# Redesigning a minibinder for a STAS domain, swap by swap

The target is a STAS domain-containing protein from *Streptomyces*. The binder is a 63-residue minibinder built from three helices. Structures and outcomes alike were computed: every change in binding described here is a prediction, and none was measured.

Target sequence: MTVDPHHPSRSAPVTIAEADERHAVLAFAGDLDAPALGVLEELLLDPRLRRPGAWTLDMGDLTHIDLACAYALLRAVTRAPEPAVLTVRGARPAVHRTLRHAGLDTVATFVA

Starting binder sequence: MKEKIKELIKKLIELAKKSEDKDTAWEKLNAAFWEFIKENPLDLEQEYEILNVMAEIHKIIEQ

Predicted starting complex, target first:
Amino acid sequence: MTVDPHHPSRSAPVTIAEADERHAVLAFAGDLDAPALGVLEELLLDPRLRRPGAWTLDMGDLTHIDLACAYALLRAVTRAPEPAVLTVRGARPAVHRTLRHAGLDTVATFVA
Amino acid sequence: MKEKIKELIKKLIELAKKSEDKDTAWEKLNAAFWEFIKENPLDLEQEYEILNVMAEIHKIIEQ
Repeated sequence: MTVDPHHPSRSAPVTIAEADERHAVLAFAGDLDAPALGVLEELLLDPRLRRPGAWTLDMGDLTHIDLACAYALLRAVTRAPEPAVLTVRGARPAVHRTLRHAGLDTVATFVA
Repeated sequence: MKEKIKELIKKLIELAKKSEDKDTAWEKLNAAFWEFIKENPLDLEQEYEILNVMAEIHKIIEQ
């Protein structure tokens, strides 16, 4: 993993694109598979995600997600002290199917 | 706790083999996992041991 200090890492598979008191946007790109699980878990514990009551998961650039990573997303939502409104944006059919298999369709609204 | 986790993993594999429909298989596997962690407090390492097995089953079923 190479990080350019003048340009935030673009190789990170997930980043917090925006977070305020009402809403957080998580941007996903590339492959979110077993090696990425630790990075994902660490990001999901970020204090900036504890305040917003609504999360948008921007998956338009996500090409693949492992089932374990999908479960980590579900667990993060269910661990929150307040109910979070979860929206998944732009998930490709294969990604959408894996998220559904993990159970995210029970707690999320999927949009194009 | 290791023995209970091993028993759950065997049950998950059995549920995957019994199901004729992929979506039904995952519904059952999810229910079994969720029920187990409600009844058995686990640390994150133990949770991910089980989740990694479920991910491997998923790869096999989705081939």

In the starting model, the binder's second and third helices lie against the target. The site mixes a greasy, aromatic middle (target Leu67, Ala68, Tyr71) with charged surroundings: Glu41, Asp66, Arg75, Arg97 and nearby His101.

Helix 2 of the binder contributes Asp23, which pairs with target Arg100 and hydrogen-bonds to His101. Trp26 rests on Leu67 and His101, and Asn30 meets Tyr71. Along helix 3, Glu47 pairs with Arg75, Tyr48 reaches Leu37 and Glu41, and Leu51 and Met54 cover Tyr71. His58 sits among Leu67, Thr98 and His101, while Lys59 and Glu62 form salt bridges with Asp66 and Arg97.

Each design below was made from the best one so far, called the template.

## Asn52Leu and Lys59Arg

Both swaps are in helix 3. Asn52 only grazed target Leu37 and Ala68, while Lys59 held a salt bridge with Asp66. What would a greasier residue and a different positive one do?

Together they were predicted to boost binding strongly, and this design became the template. Arg59 kept the salt bridge and also lay against Asp66; Leu52 made no more contact than Asn52 had. Arginine's broad charged group may suit Asp66, but the two swaps were not separated. Nearby, Asp23 now paired with Arg97, and Tyr48 shifted from Leu37 to Arg75.

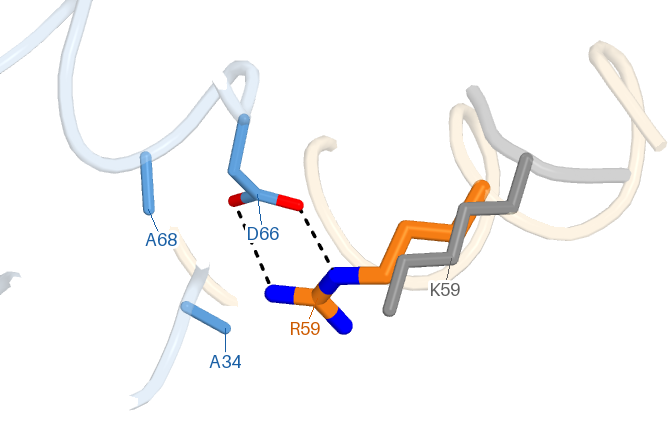
Lys59Arg in close-up, with the old side chain in gray, the new one in orange and target residues Ala34, Asp66 and Ala68 in blue. Throughout, dashed lines are the polar contacts of just the one model drawn; only those that persist from model to model count as bonds in the text.

## Trp26Met

Trp26, in helix 2, laid its large ring over target Leu67 and His101. Methionine is also greasy, but slimmer and not aromatic.

This single swap was predicted to be severely damaging, so the template stayed as it was. The model gave no trustworthy placement for Met26, so its contacts can't be read. The likely loss is the broad aromatic surface that covered Leu67 and His101.

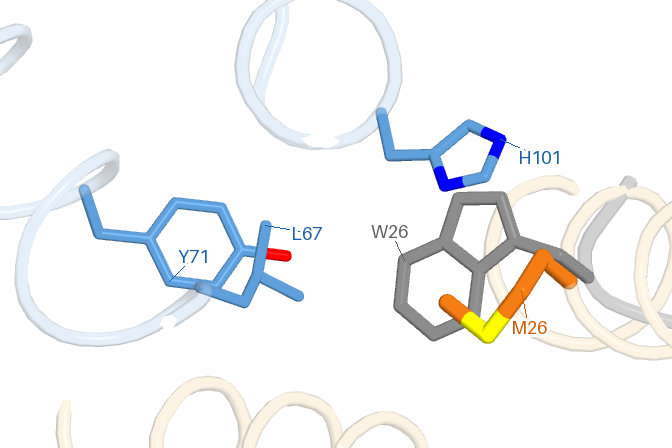
Trp26Met, laid onto the earlier design's pose, with target residues Leu67, Tyr71 and His101.

## Trp26Gln and Leu44His

Here the same tryptophan became a polar glutamine. Leu44, at the start of helix 3, had no steady contact with the target and became histidine.

The pair was predicted to bind more tightly than neither version of the template: affinity was expected to fall, and the swaps were dropped. Gln26 still touched His101 but lost Leu67, and His44 found no steady partner. A polar side chain is probably a poor cover for a leucine, even though Asp23 gained a hydrogen bond to His101.

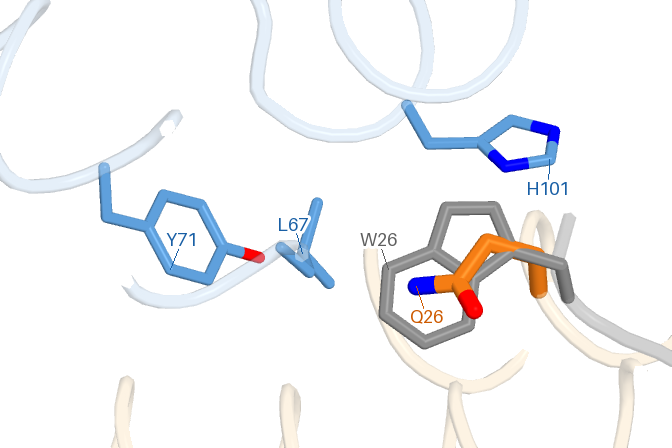
Trp26Gln beside target residues Leu67, Tyr71 and His101.

## Trp26Ala and Leu44Phe

Alanine at 26 would strip the side chain that met Leu67 and His101 almost to nothing. Phenylalanine at 44 would put a ring where leucine had touched nothing steadily.

The combination was expected to reduce affinity greatly, and the template was kept. Neither new residue could be placed with confidence. Alanine is too small to fill tryptophan's space, which may explain the drop, though the result says nothing firm about Phe44 by itself.

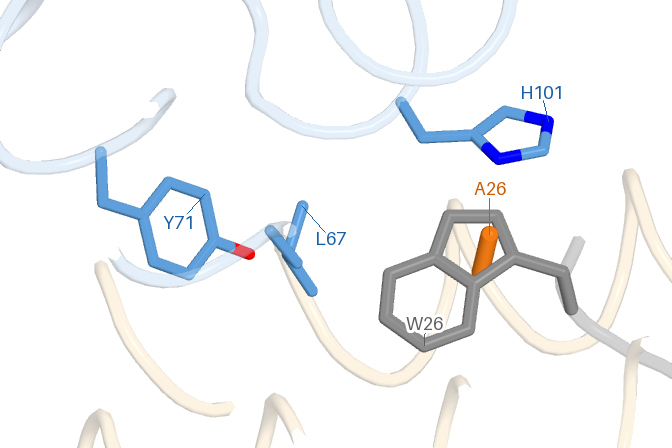
Trp26Ala beside target residues Leu67, Tyr71 and His101.

## Leu44Asn and Arg59Glu

Leu44, still without a steady target contact, became asparagine. Arg59, which lay against Asp66 and formed a salt bridge with it, became glutamate, reversing its charge.

This design was predicted to bind more weakly than the template, which carried on unchanged. Asn44 touched nothing steadily. Glu59 lost Asp66 and hydrogen-bonded to target His64 instead. Two negative side chains repel each other, so glutamate was probably a poor neighbor for Asp66.

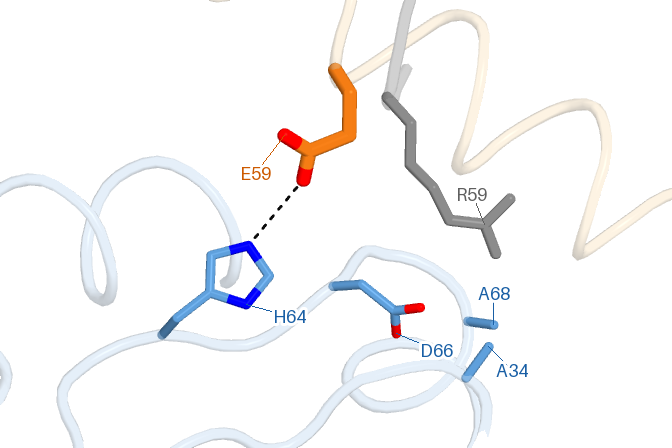
Arg59Glu beside target residues Ala34, His64, Asp66 and Ala68.

## Arg59Lys and Glu62Asp

These swaps kept both charges. Arg59 was paired with target Asp66, and Glu62, one turn from the end of helix 3, with Arg97.

Even so, the pair was predicted to diminish binding sharply, and neither swap was carried forward. No reliable position emerged for either new side chain, so the contacts don't explain the result. One possibility is that aspartate, shorter than glutamate, reaches Arg97 less well.

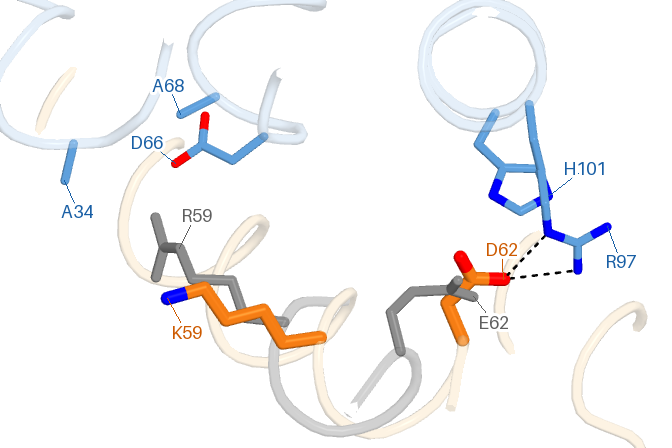
Arg59Lys and Glu62Asp beside target residues Ala34, Asp66, Ala68, Arg97 and His101.

## Tyr48Asp and Ala55Val

Tyr48 hydrogen-bonded to target Glu41 and lay against Arg75. Ala55, further along helix 3, touched Leu67 and Ala68. The swaps brought in a negative charge and a slightly bulkier greasy residue.

Binding was predicted to weaken, and the template held its place. Asp48 did form a salt bridge with Arg75, but lost its contact with Glu41, a residue of like charge. That trade may have been a poor one. Val55 kept alanine's contacts, while Arg59 no longer lay against Asp66.

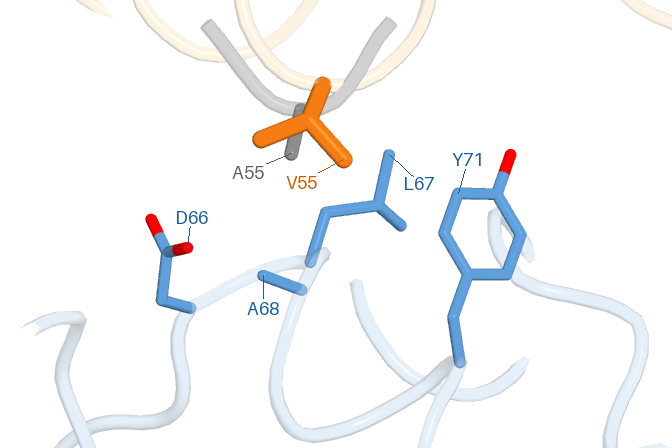
Ala55Val beside target residues Asp66, Leu67, Ala68 and Tyr71.

## Leu52Phe and Met54Lys

Leu52 grazed target Leu37 and Ala68; Met54 lightly touched Leu67 and Tyr71. One swap added a ring, the other a positive charge.

Together they were predicted to be highly damaging and were left out of the template. Neither side chain had a dependable modelled position. Lysine's charge is likely unwelcome beside Leu67, but Phe52 may have contributed too.

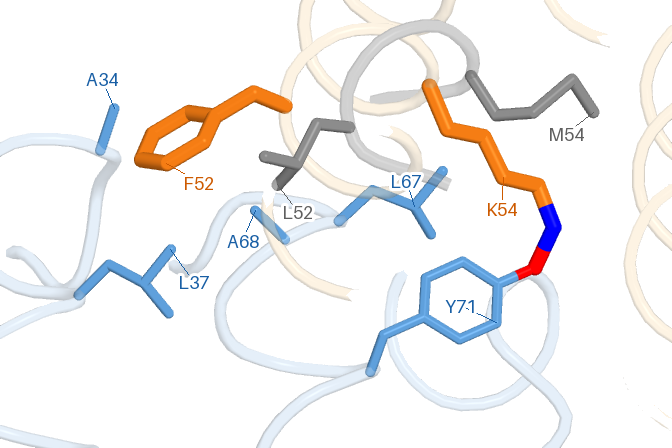
Leu52Phe and Met54Lys beside target residues Ala34, Leu37, Leu67, Ala68 and Tyr71.

## Arg59Tyr and Glu62Asn

Both swaps removed a charge: Arg59's, which answered target Asp66, and Glu62's, which answered Arg97.

The design was expected to lose a great deal of affinity, and the template was retained. The new contacts could not be modelled with confidence. Neither tyrosine nor asparagine can normally form the salt bridges that were there, which is a plausible cause.

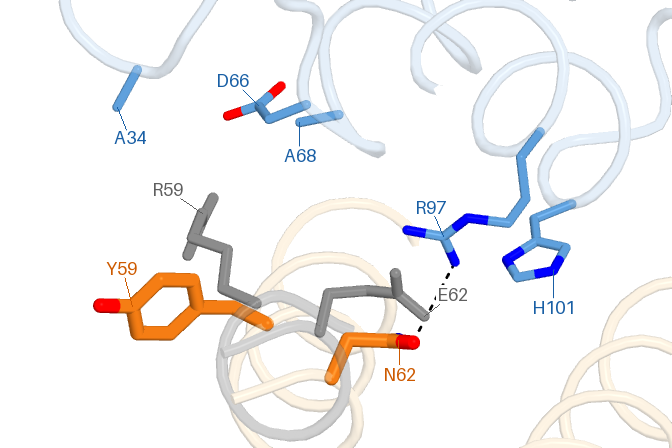
Arg59Tyr and Glu62Asn beside target residues Ala34, Asp66, Ala68, Arg97 and His101.

## Arg59His

This swap tested position 59 alone. Arg59 gripped target Asp66 by charge and contact; histidine is shorter and often uncharged.

It was predicted to diminish binding, so Arg59 stayed. His59 had no steady target contact, and Tyr48 moved from Arg75 to Leu37. Loss of the salt bridge with Asp66 is the simplest explanation.

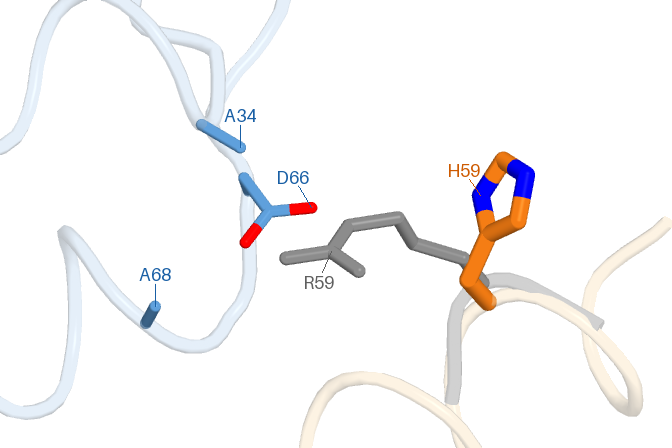
Arg59His beside target residues Ala34, Asp66 and Ala68.

## Arg59Ala and Glu62Asn

Alanine would cut Arg59 back to a stub, away from target Asp66. Asparagine would again take the charge from Glu62, the partner of Arg97.

Predicted binding dropped steeply, and the template did not change. Neither replacement settled into a believable pose. Losing two charged pairings at once probably hurt, although the share owed to each is unknown.

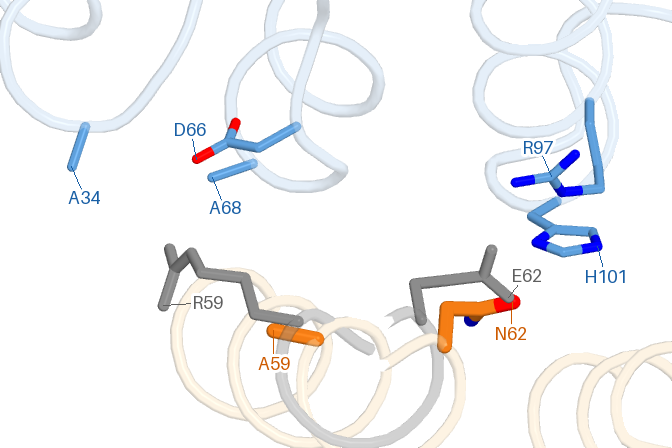
Arg59Ala and Glu62Asn beside target residues Ala34, Asp66, Ala68, Arg97 and His101.

## Trp34Phe and His58Tyr

Trp34, in helix 2, had no steady target contact. His58, in helix 3, lay against target Leu67 and His101 and hydrogen-bonded to His101. Both swaps kept an aromatic ring.

The pair was predicted to be strongly damaging and went no further. The new side chains had no confident placement. Tyrosine is larger than histidine and may crowd this spot, but the effect of Trp34Phe can't be separated.

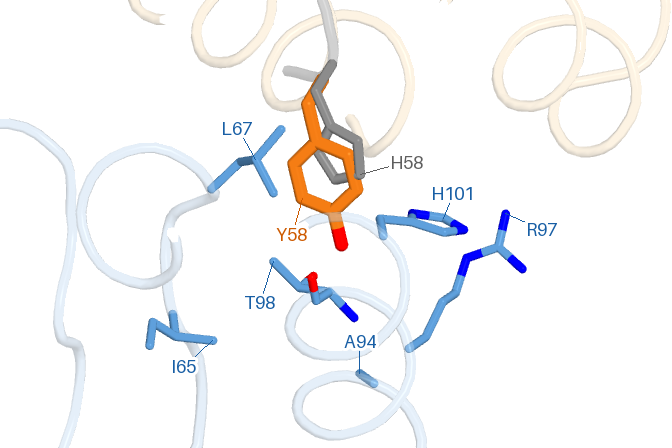
His58Tyr, laid onto the earlier design's pose, with target residues Ile65, Leu67, Ala94, Arg97, Thr98 and His101.

## Phe33Tyr and Leu44Phe

Neither Phe33, in helix 2, nor Leu44, at the start of helix 3, had a steady target contact. The first swap added a hydroxyl, the second a ring.

The design was predicted to bind more tightly, and both swaps entered the template. Tyr33 still touched nothing steadily, but Phe44 now lay against target Arg75. Aromatic rings often sit well against arginine, so Phe44 may have helped; the pairing leaves that unproven.

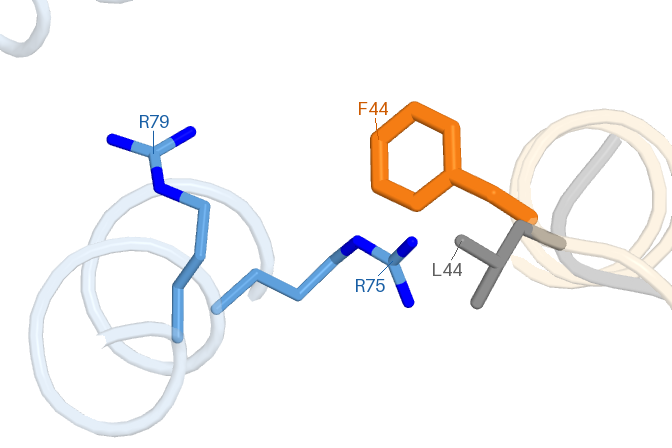
Leu44Phe beside target residues Arg75 and Arg79.

## His58Asn and Glu62Arg

His58 met target Leu67 and His101, and Glu62 paired with Arg97. Asparagine is smaller and has no ring; arginine reverses the charge at 62.

Affinity was expected to fall heavily, and the template stood. Neither new residue was placed reliably. An arginine facing Arg97 would set like charges together, a likely problem, with the lost histidine ring perhaps adding to it.

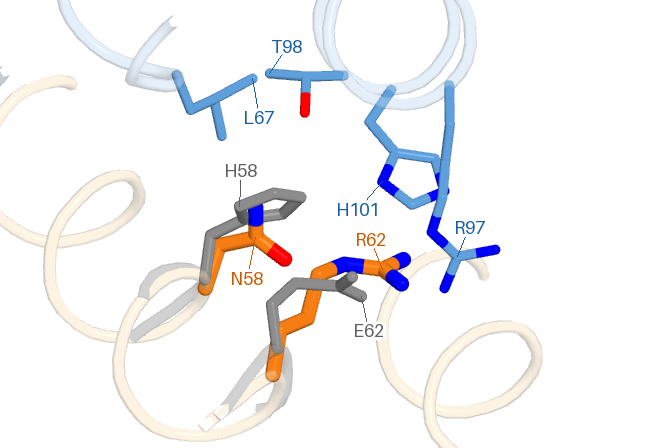
His58Asn and Glu62Arg, laid onto the earlier design's pose, with target residues Leu67, Arg97, Thr98 and His101.

## Tyr48Ile and Ala55Asp

Tyr48 was hydrogen-bonded to target Glu41, and Ala55 nestled against Leu67 and Ala68. The swaps made 48 purely greasy and 55 negative.

This was predicted to be very damaging, and the template was left alone. The whole binder shifted. Ile48 touched Leu37 but not Glu41, while Asp55 came close to Asp66, a like charge, despite hydrogen bonds to the backbone of Leu67 and Ala68. That repulsion may have contributed. Asp23 lost Arg97, and Phe44 lost Arg75.

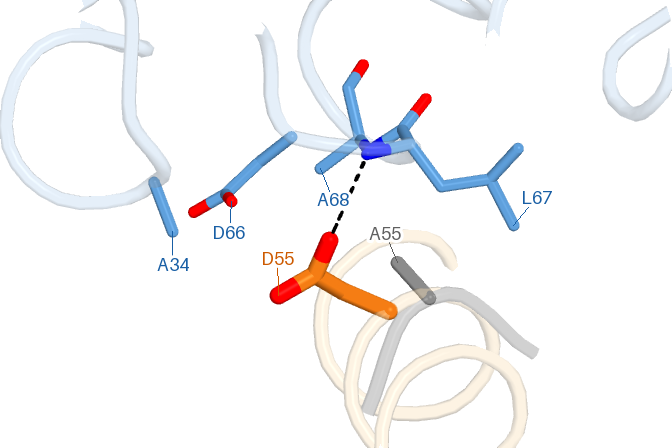
Ala55Asp beside target residues Ala34, Asp66, Leu67 and Ala68.

## Leu51Thr

Leu51, midway along helix 3, lay against target Tyr71. Threonine is smaller and carries a hydroxyl.

Alone, this swap was predicted to be greatly advantageous, and it joined the template. Yet Thr51 simply kept the contact with Tyr71, so the contacts don't account for the size of the gain. A smaller, more polar residue may suit this spot better.

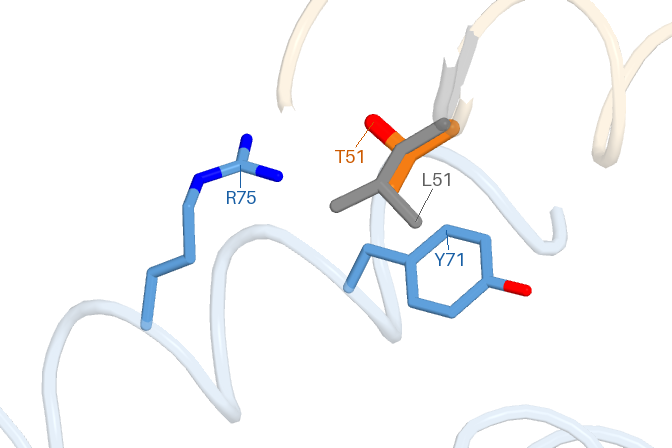
Leu51Thr beside target residues Tyr71 and Arg75.

## Tyr48Phe and Glu62Arg

Tyr48 hydrogen-bonded to target Glu41 and lay against Glu41 and Arg75; Glu62 paired with Arg97. Phenylalanine keeps the ring but drops the hydroxyl, and arginine again reverses the charge at 62.

The design was predicted to bind far more weakly, and the template survived intact. No secure pose was available for either residue. Like charges at Arg97 and a lost hydrogen bond to Glu41 are both plausible causes.

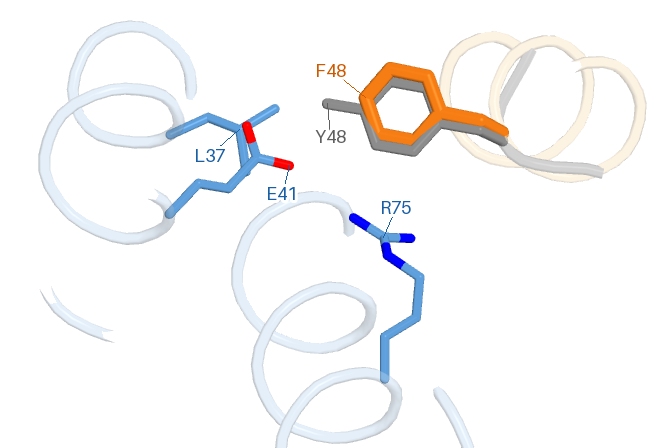
Tyr48Phe, laid onto the earlier design's pose, with target residues Leu37, Glu41 and Arg75.

## Asp43Thr and Tyr48Arg

Asp43, in the loop before helix 3, had no steady target contact. Tyr48 still met target Glu41 and Arg75. The swaps removed a negative charge and introduced a long positive side chain.

Together they were predicted to enhance affinity, and both were carried forward. Thr43 stayed clear of the target. Arg48 formed a salt bridge with Glu41, which probably outweighed its closeness to Arg75, a like charge. Trp34 also came to rest on Leu74.

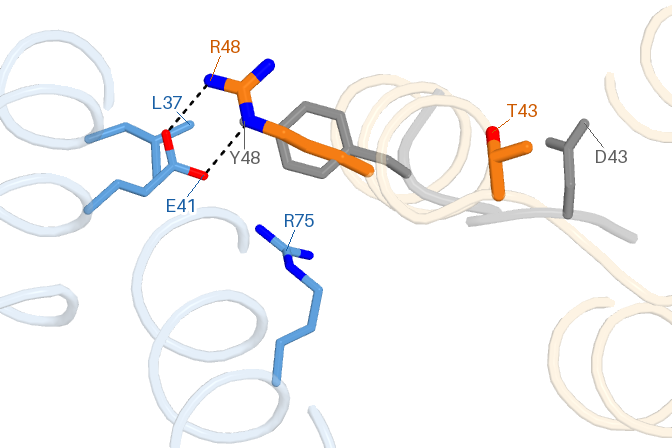
Asp43Thr and Tyr48Arg beside target residues Leu37, Glu41 and Arg75.

## The best design overall

That last design was the best of all, with predicted binding far stronger than the start's. It carries Phe33Tyr, Asp43Thr, Leu44Phe, Tyr48Arg, Leu51Thr, Asn52Leu and Lys59Arg.

Final binder sequence: MKEKIKELIKKLIELAKKSEDKDTAWEKLNAAYWEFIKENPLTFEQEREITLVMAEIHRIIEQ

In its model, Phe44 lies against target Arg75 and Arg79, and Thr51 hydrogen-bonds to Arg75 as well as touching Tyr71. Asp23 and Glu62 both pair with Arg97.

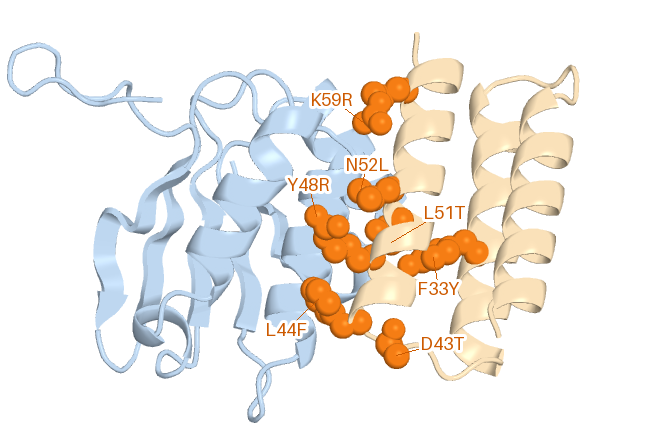
The whole final complex, with the target in pale blue, the binder in pale orange and the side chains that differ from the start as orange spheres.

## What this target wants from a binder

The predictions favor a greasy, aromatic center ringed by well-matched charges. At binder position 26, they favor tryptophan over target Leu67 and His101: methionine alone was severely damaging, and glutamine and alanine also lost ground in pairs. Position 58 favors histidine, though both replacements came with other swaps.

Position 59 wants a positive side chain for Asp66. Histidine alone weakened predicted binding, and designs with glutamate, tyrosine or alanine there also fell. Arginine's edge over lysine remains unproven. Position 62 favors glutamate for Arg97; every design that changed it fell sharply, but always with a second swap.

Position 51 favors threonine, the clearest single gain. Position 48 seems to favor arginine, which can pair with Glu41, and position 44 phenylalanine against Arg75, although both arrived with partners. Positions 54 and 55 are best kept as methionine and alanine, on paired evidence only.

What to avoid follows from the same pattern: negative charge near Asp66, positive charge near Arg97 unless something offsets it, and small or polar stand-ins for Trp26.